# Designing a minibinder against a GIY-YIG domain-containing protein

Target sequence: MPELAESAPVAKPWFVYLVRAENGALYCGISDDPQRRFAQHQSGKGARFFHSSPAQALVFVEACADKGEALRREIAIKRMKKAAKEALILGWERAETIGLTEVPG

Starting minibinder: SRRMFRELEPAIVAEYSDPRVDLRRPSAILIRLMRRHGYSPERARIAHEYIRQQLRQALAANPRARDPRVRRRIAERVARELVASPYMRRLLQ

The predicted pose of the binder on its target:
Amino acid sequence: MPELAESAPVAKPWFVYLVRAENGALYCGISDDPQRRFAQHQSGKGARFFHSSPAQALVFVEACADKGEALRREIAIKRMKKAAKEALILGWERAETIGLTEVPG
Amino acid sequence: SRRMFRELEPAIVAEYSDPRVDLRRPSAILIRLMRRHGYSPERARIAHEYIRQQLRQALAANPRARDPRVRRRIAERVARELVASPYMRRLLQ
């Protein structure tokens, strides 16, 4: 497809993400399609982590250049104490708040 | 939306041509733009992260990126590539 060579879809990123369960716990995973993966978690087809407390919200997403970087980042985030994970989430919430006086749905 | 992409390209250029912009932090400007066009917080976050990663990669790959004119040209190229990207279109559609 020569006319699209410069915008070729080859280098699809991988993401590390956090999903909050209804009981407040945080699940960390990686995916090349975090929205689809979150939907799987919500529907019960995802991680067993959510069997006793359903997935509530996708609260953090970070793009990585490839799966290897995402795996390394996942390990790092999993070792964080909860307060550090909450700080990652707060960074996104703060950016959205600064941009809007009310968050449209 | 075609209006979204027409606004997105210059917004990326304006935001990432400035060498003082911290690529490790979310851009309130880009998030606001996507939210104004009706995208959910989740889609806006994912799209923003993809944009940021592409810019980070392109700037890191060019040793002259400290030159503001070179940085602007890189930001313009990446913005054009992003709005033409089948992945970006799928993500925001």

All structures and outcomes here are model-based predictions, and none has been tested experimentally.

## Trial 1: R35P/R43K/E81F

The model predicted that R35P/R43K/E81F left the interface about as strong as in the starting design, the first baseline. On binder helix 4, position 81 went from grazing target S7 to resting against V10, a suitable partner for phenylalanine. However, P35 lost a faint contact with target L100, and K43 only brushed target Q35. The binder shifted, gaining a hydrogen bond to that glutamine but losing contacts with target W92 and G99. Gains and losses may have cancelled, and the changes were not kept.

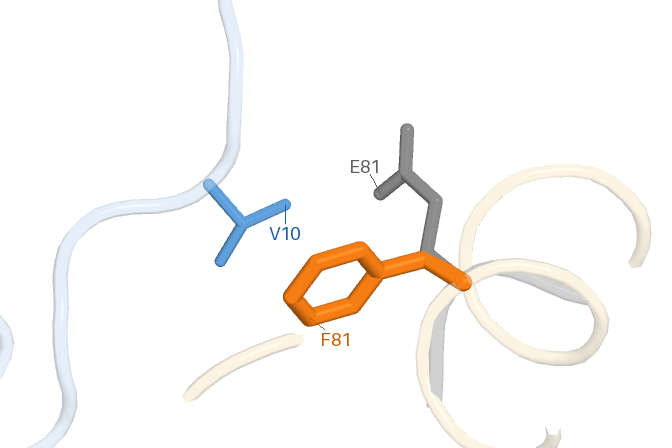
E81F beside target V10, with the old binder overlaid on the new pose; in close-ups, old side chains are gray, new ones orange and target residues blue. Only one of the repeated predictions is pictured each time, with dashes for its possible hydrogen bonds; the discussion ignores those that don't recur across predictions.

## Trial 2: Y50R

Y50R was predicted to bind far more loosely than the baseline. Y50, on binder helix 3, had lain against target P13, whereas the variant could not be placed reliably. Aromatic rings stack well on proline, and a flexible, charged arginine was probably a poor substitute. Y50 stayed.

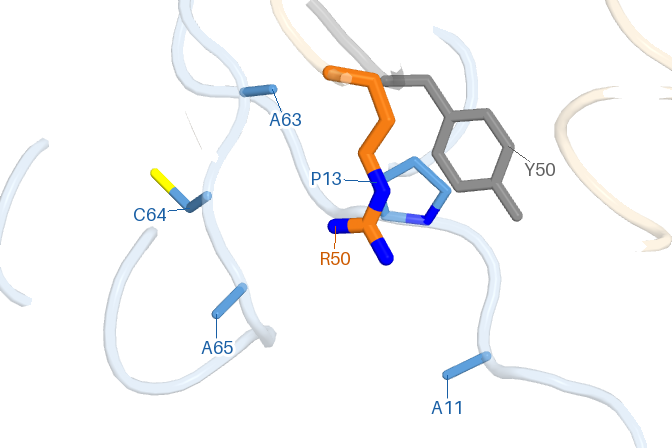
Y50R with target A11, P13, A63, C64 and A65.

## Trial 3: Q53N

In the Q53N variant, the modelled interaction was preserved. On binder helix 3, Q53 had spanned target A63, C64 and A65. The shorter asparagine reached only the first two, but binder Q57 picked up A65, perhaps compensating. The baseline was unchanged.

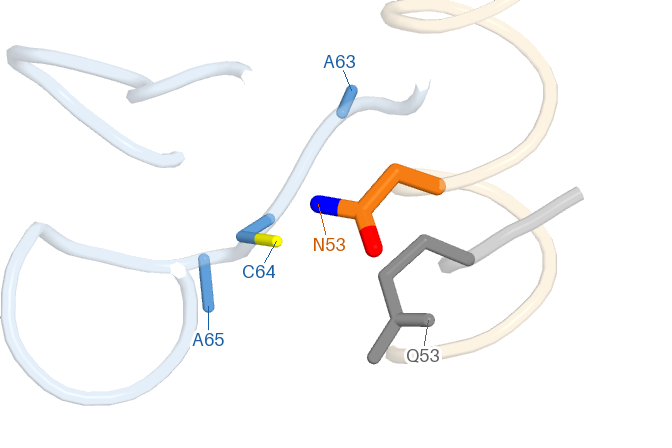
Q53N against target A63, C64 and A65.

## Trial 4: P26M/R45E/Y87E

With P26M/R45E/Y87E, the complex was expected to form far less readily, and no dependable arrangement emerged. Binder loop residue P26 had touched target W92 and A95, while Y87 on helix 5 had covered target K12 and P13. R45 on helix 3 had contacted target W92, hydrogen-bonded to the L58 backbone and formed a salt bridge with E96. Charge repulsion at 45 and loss of the ring at 87 were both plausible causes, but neither was isolated. The set was discarded.

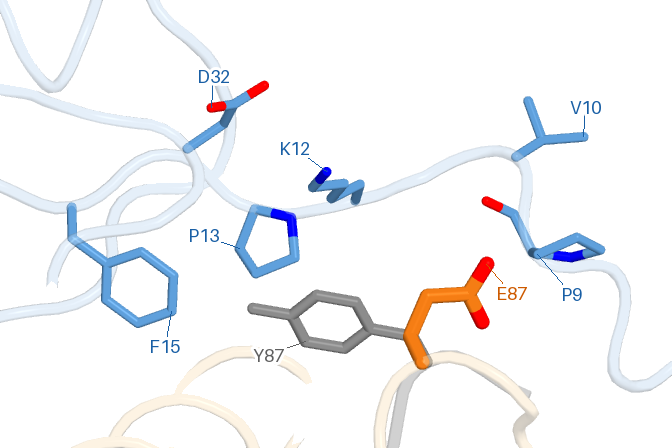
Y87E overlaid on the earlier pose, near target P9, V10, K12, P13, F15 and D32.

## Trial 5: I46L/Q53F

The model suggested that I46L/Q53F hindered recognition of the target. On binder helix 3, L46 retained isoleucine's partners, target F15, P34, Q35 and V61, and F53 added P13 to glutamine's contacts. Yet the binder moved: its R45 gained target V59, but E49 stopped nestling against target A63 and R56 lost its salt bridge to target E69. Altered shape or bulk may have spoiled the fit, and neither change was kept.

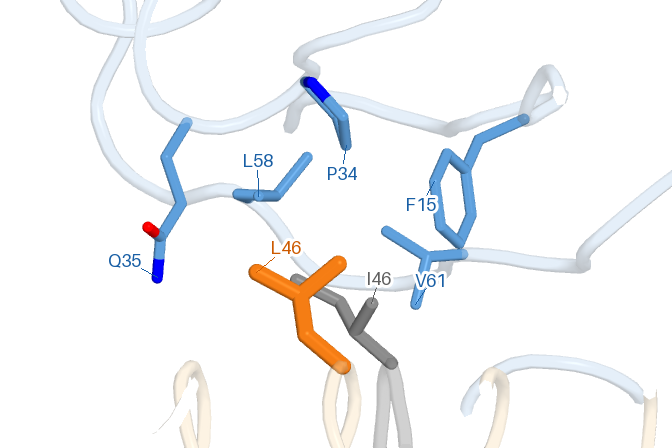
I46L among target F15, P34, Q35, L58 and V61.

## Trial 6: R56Q/E81L/P86F

According to the model, R56Q/E81L/P86F greatly weakened the interface, leaving its geometry uncertain. Glutamine could not reproduce the salt bridge from R56, on binder helix 3, to target E69. Binder E81 had only skimmed target S7, and P86 had no consistent partner, although replacing a proline can alter the fold. The causes could not be separated, and the baseline stood.

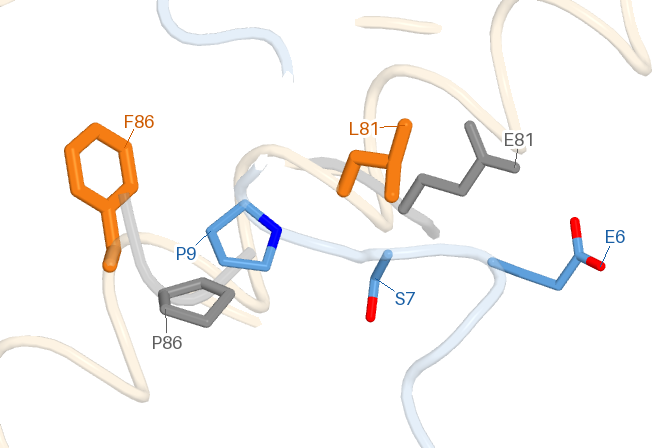
E81L and P86F overlaid on the earlier pose, near target E6, S7 and P9.

## Trial 7: R32H/E49Q/Y50S

R32H/E49Q/Y50S was likely a much looser binder, with no trustworthy predicted placement. R32 on binder helix 2 had hydrogen-bonded to the target G99 backbone. Binder E49 had lain across target V61, E62, A63 and W92, hydrogen-bonding to the A63 backbone. Serine also removed the ring that met target P13, a reasonable suspect after trial 2, though not isolated here. None was retained.

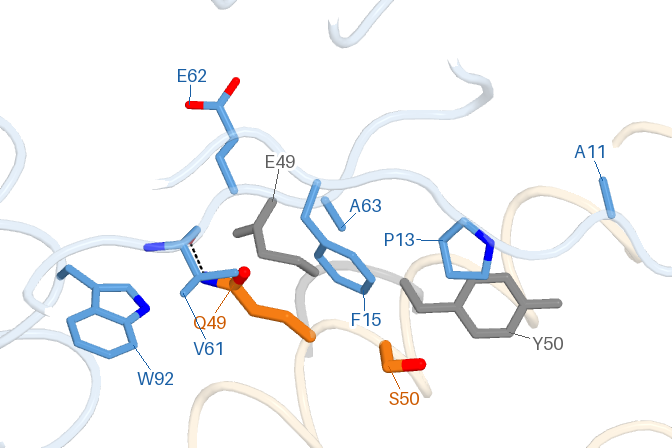
E49Q and Y50S with target A11, P13, F15, V61, E62, A63 and W92.

## Trial 8: P41D/Y50R

In the P41D/Y50R variant, the computed interaction was much weaker, and the binder's position was unresolved. P41 on binder helix 3 had made glancing contact with target E96, an unfavorable neighbor for aspartate. Y50R alone had already caused a comparable setback, so P41D evidently did not rescue it. Both were dropped.

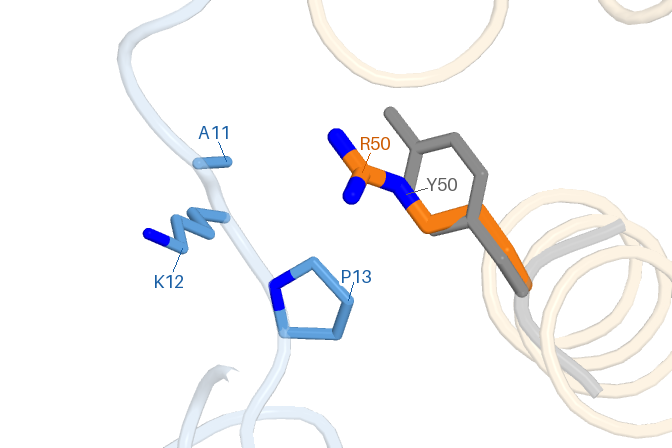
Y50R overlaid on the earlier pose, beside target A11, K12 and P13.

## Trial 9: I46D/E81K

After I46D/E81K, the complex was predicted to form much less readily and could not be modelled convincingly. Binder I46 had occupied the largely nonpolar patch of target F15, P34, Q35 and V61, whereas E81 was peripheral. Burying a charge means stripping away its water, making aspartate the likelier cause. The pair was set aside.

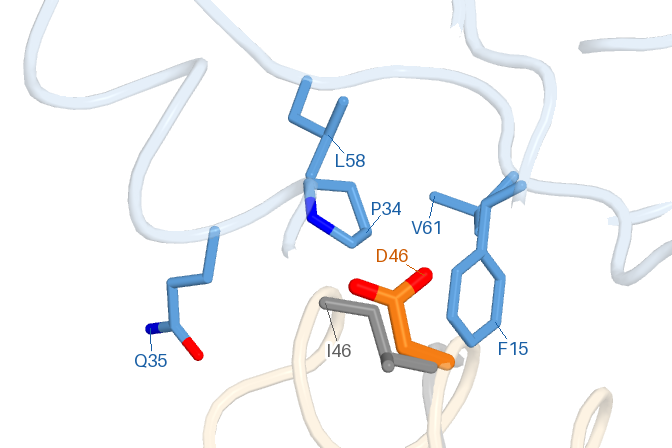
I46D overlaid on the earlier pose, among target F15, P34, Q35, L58 and V61.

## Trial 10: E49R

The model suggested that E49R enhanced recognition of the target. Arginine kept the contact with target W92 and hydrogen-bonded to the backbone of V61 in place of A63. The binder shifted, so that its R43 formed a salt bridge with target D33, R45 leaned on target E96 and Q54 hydrogen-bonded to the target A11 backbone. Binder P26 and I31 left W92, and R45 lost its bond to target L58. The benefit may have come from this repositioning more than from arginine's own contacts. E49R became the baseline.

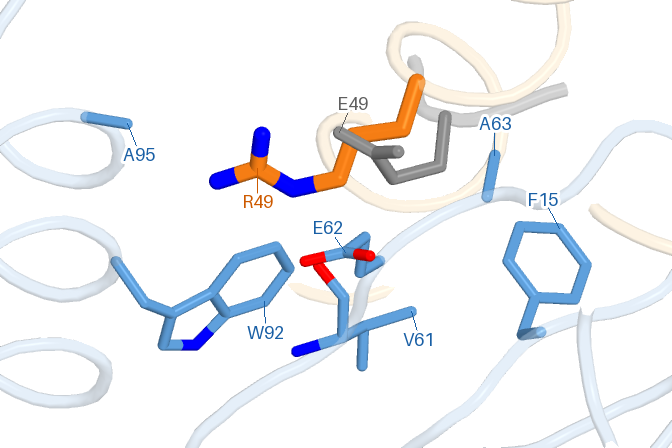
E49R with target F15, V61, E62, A63, W92 and A95.

## Trial 11: E9R

By the model's account, E9R sharply weakened the interface. Neither side chain at this position on binder helix 1 touched the target consistently, yet binder R45 and R49 both lost contact with target W92. The contacts did not explain how the effect spread. E9 stayed.

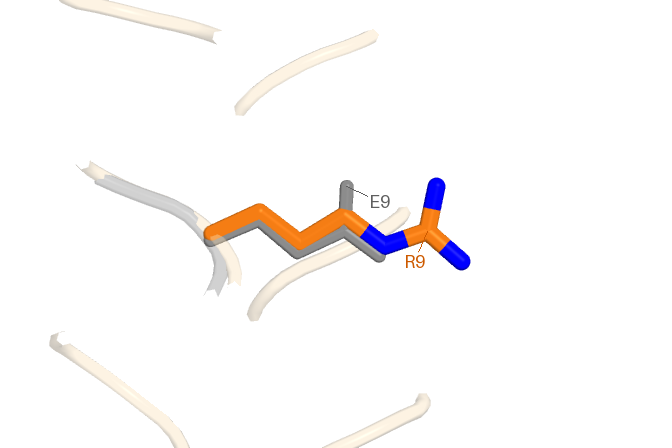
E9R, with the old binder overlaid on the new pose and no target residue close enough to draw.

## Trial 12: Y50F

Y50F was predicted to be far looser than the baseline and yielded no credible complex. By now, binder Y50 lay against target P13 and F15 and hydrogen-bonded to the A11 backbone. Phenylalanine keeps the ring but lacks the hydroxyl, suggesting that this site needed tyrosine's polar tip as well as its flat face. Y50 was retained.

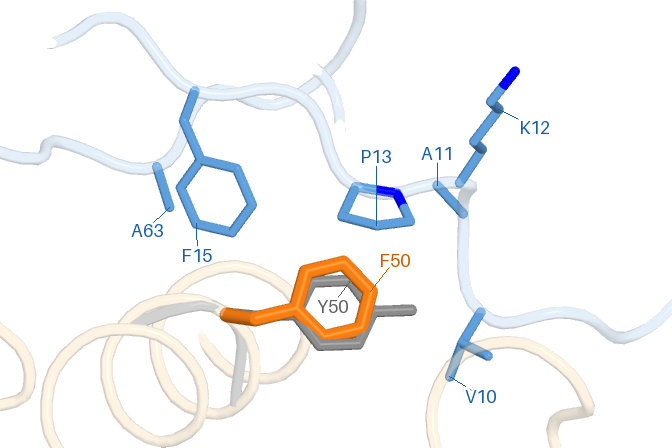
Y50F overlaid on the earlier pose, with target V10, A11, K12, P13, F15 and A63.

## Trial 13: L30Q/Y39K

In the L30Q/Y39K variant, the modelled interaction was strengthened. Neither position, on binder helix 2 and the following loop, engaged the target steadily before or after. Binder R49 gained a salt bridge with target E96, so the effect appeared indirect, and neither change could be credited alone. Both joined E49R in the baseline.

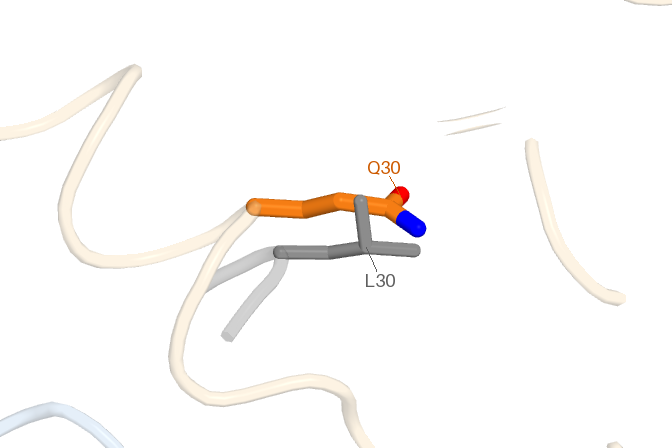
L30Q, with no target residue close enough to draw.

## Trial 14: A28L/R45K/R77E

With A28L/R45K/R77E, the complex was expected to form about as readily. On binder helix 2, L28 settled against target G99, which alanine had merely grazed. K45 kept the salt bridge with target E96 and added contact with W92, suggesting that either positive side chain could serve. Position 77 on helix 4 remained marginal, near target S7. The baseline did not change.

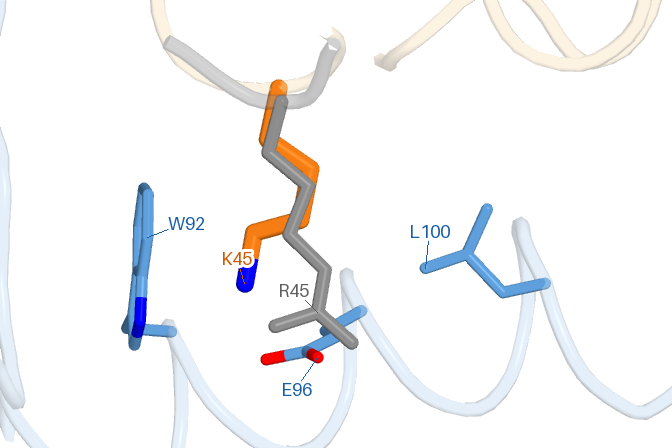
R45K with target W92, E96 and L100.

## Trial 15: Q53Y/R80V

The model suggested that Q53Y/R80V severely hindered recognition, with no clear binding arrangement. Binder Q53 had fitted along target A63, C64 and A65, while R80 on helix 4 lacked a regular partner. As in trial 5, an aromatic ring at 53 may have been too bulky, though each came with another change. Neither substitution was kept.

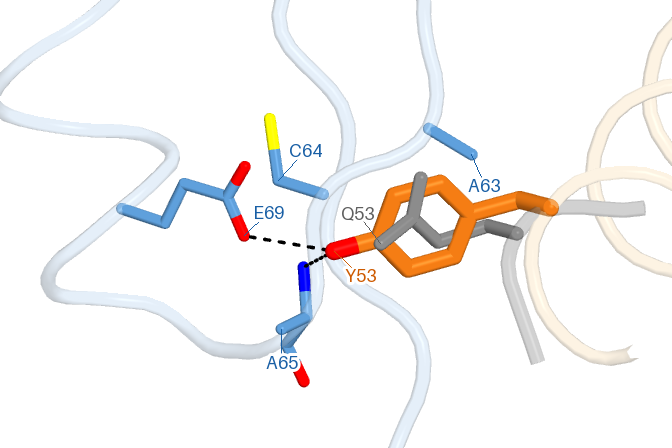
Q53Y near target A63, C64, A65 and E69.

## Trial 16: H48N/R49E/E76A

The model predicted that H48N/R49E/E76A strengthened the interface. Binder positions 48 and 76, on helices 3 and 4, had no lasting target contact before or after. Restoring glutamate at 49 exchanged the V61 hydrogen bond and E96 salt bridge for light contacts with target F15, V61, E62, A63 and W92. Binder R45 and Q54 also lost some packing, and E42 approached the like-charged target E96. These contacts did not explain the gain, but arginine at 49 was evidently dispensable in this background. All three changes were adopted.

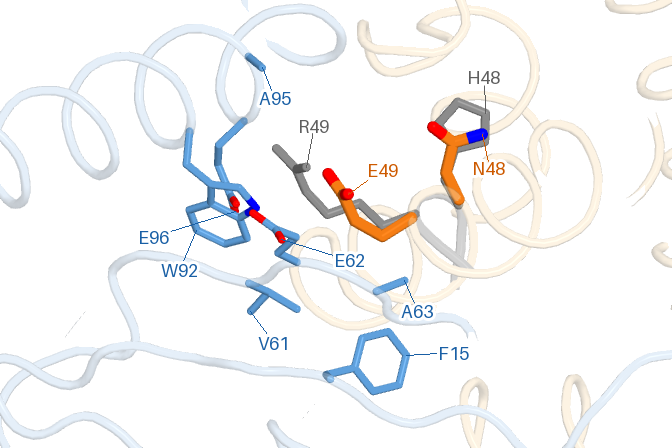
R49E and H48N with target F15, V61, E62, A63, W92, A95 and E96.

## The final design

The trial 16 variant was the best overall, with a confidently modelled interface and far better predicted binding than the start. It carried L30Q/Y39K/H48N/E76A, with position 49 back at glutamate. None of these four residues touched the target steadily.

Final sequence: SRRMFRELEPAIVAEYSDPRVDLRRPSAIQIRLMRRHGKSPERARIANEYIRQQLRQALAANPRARDPRVRRRIAARVARELVASPYMRRLLQ

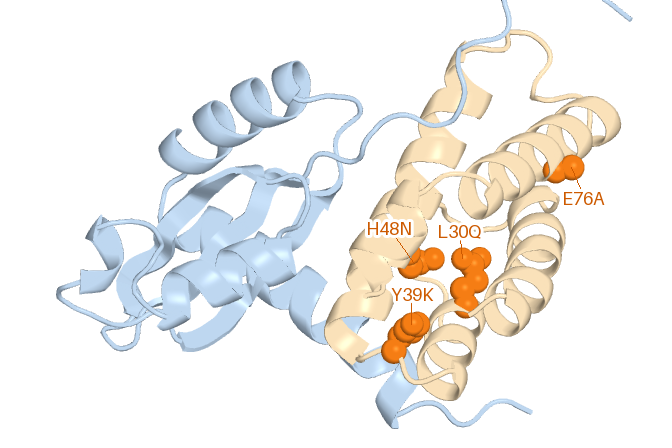
The final complex, with the target pale blue, the binder pale orange and side chains differing from the start as orange spheres.

## What this target wants from a binder

The predictions favored an interface centered on binder helix 3. Tyrosine at 50 had the clearest support, covering target P13 and F15 and hydrogen-bonding to the A11 backbone. Evidence from combined changes pointed to nonpolar isoleucine at 46, against target F15, P34 and V61, and to arginine or lysine at 45, near target W92 and E96. Position 53 suited a modest amide, glutamine or asparagine, along target A63 to A65, while 49 accommodated either charge, depending on the background.

Around this core, binder R43 paired with target D33, and Q54 bonded to the target A11 backbone. Binder E81, L82, Y87 and L91 covered target P9 to P13 and F15, while P26 and R35 met target A95, I98 and L100.

The predictions argued against replacing Y50, even with phenylalanine, and against arginine at 9. Less directly, they disfavored acidic residues at 45 or 46 and aromatic bulk at 53.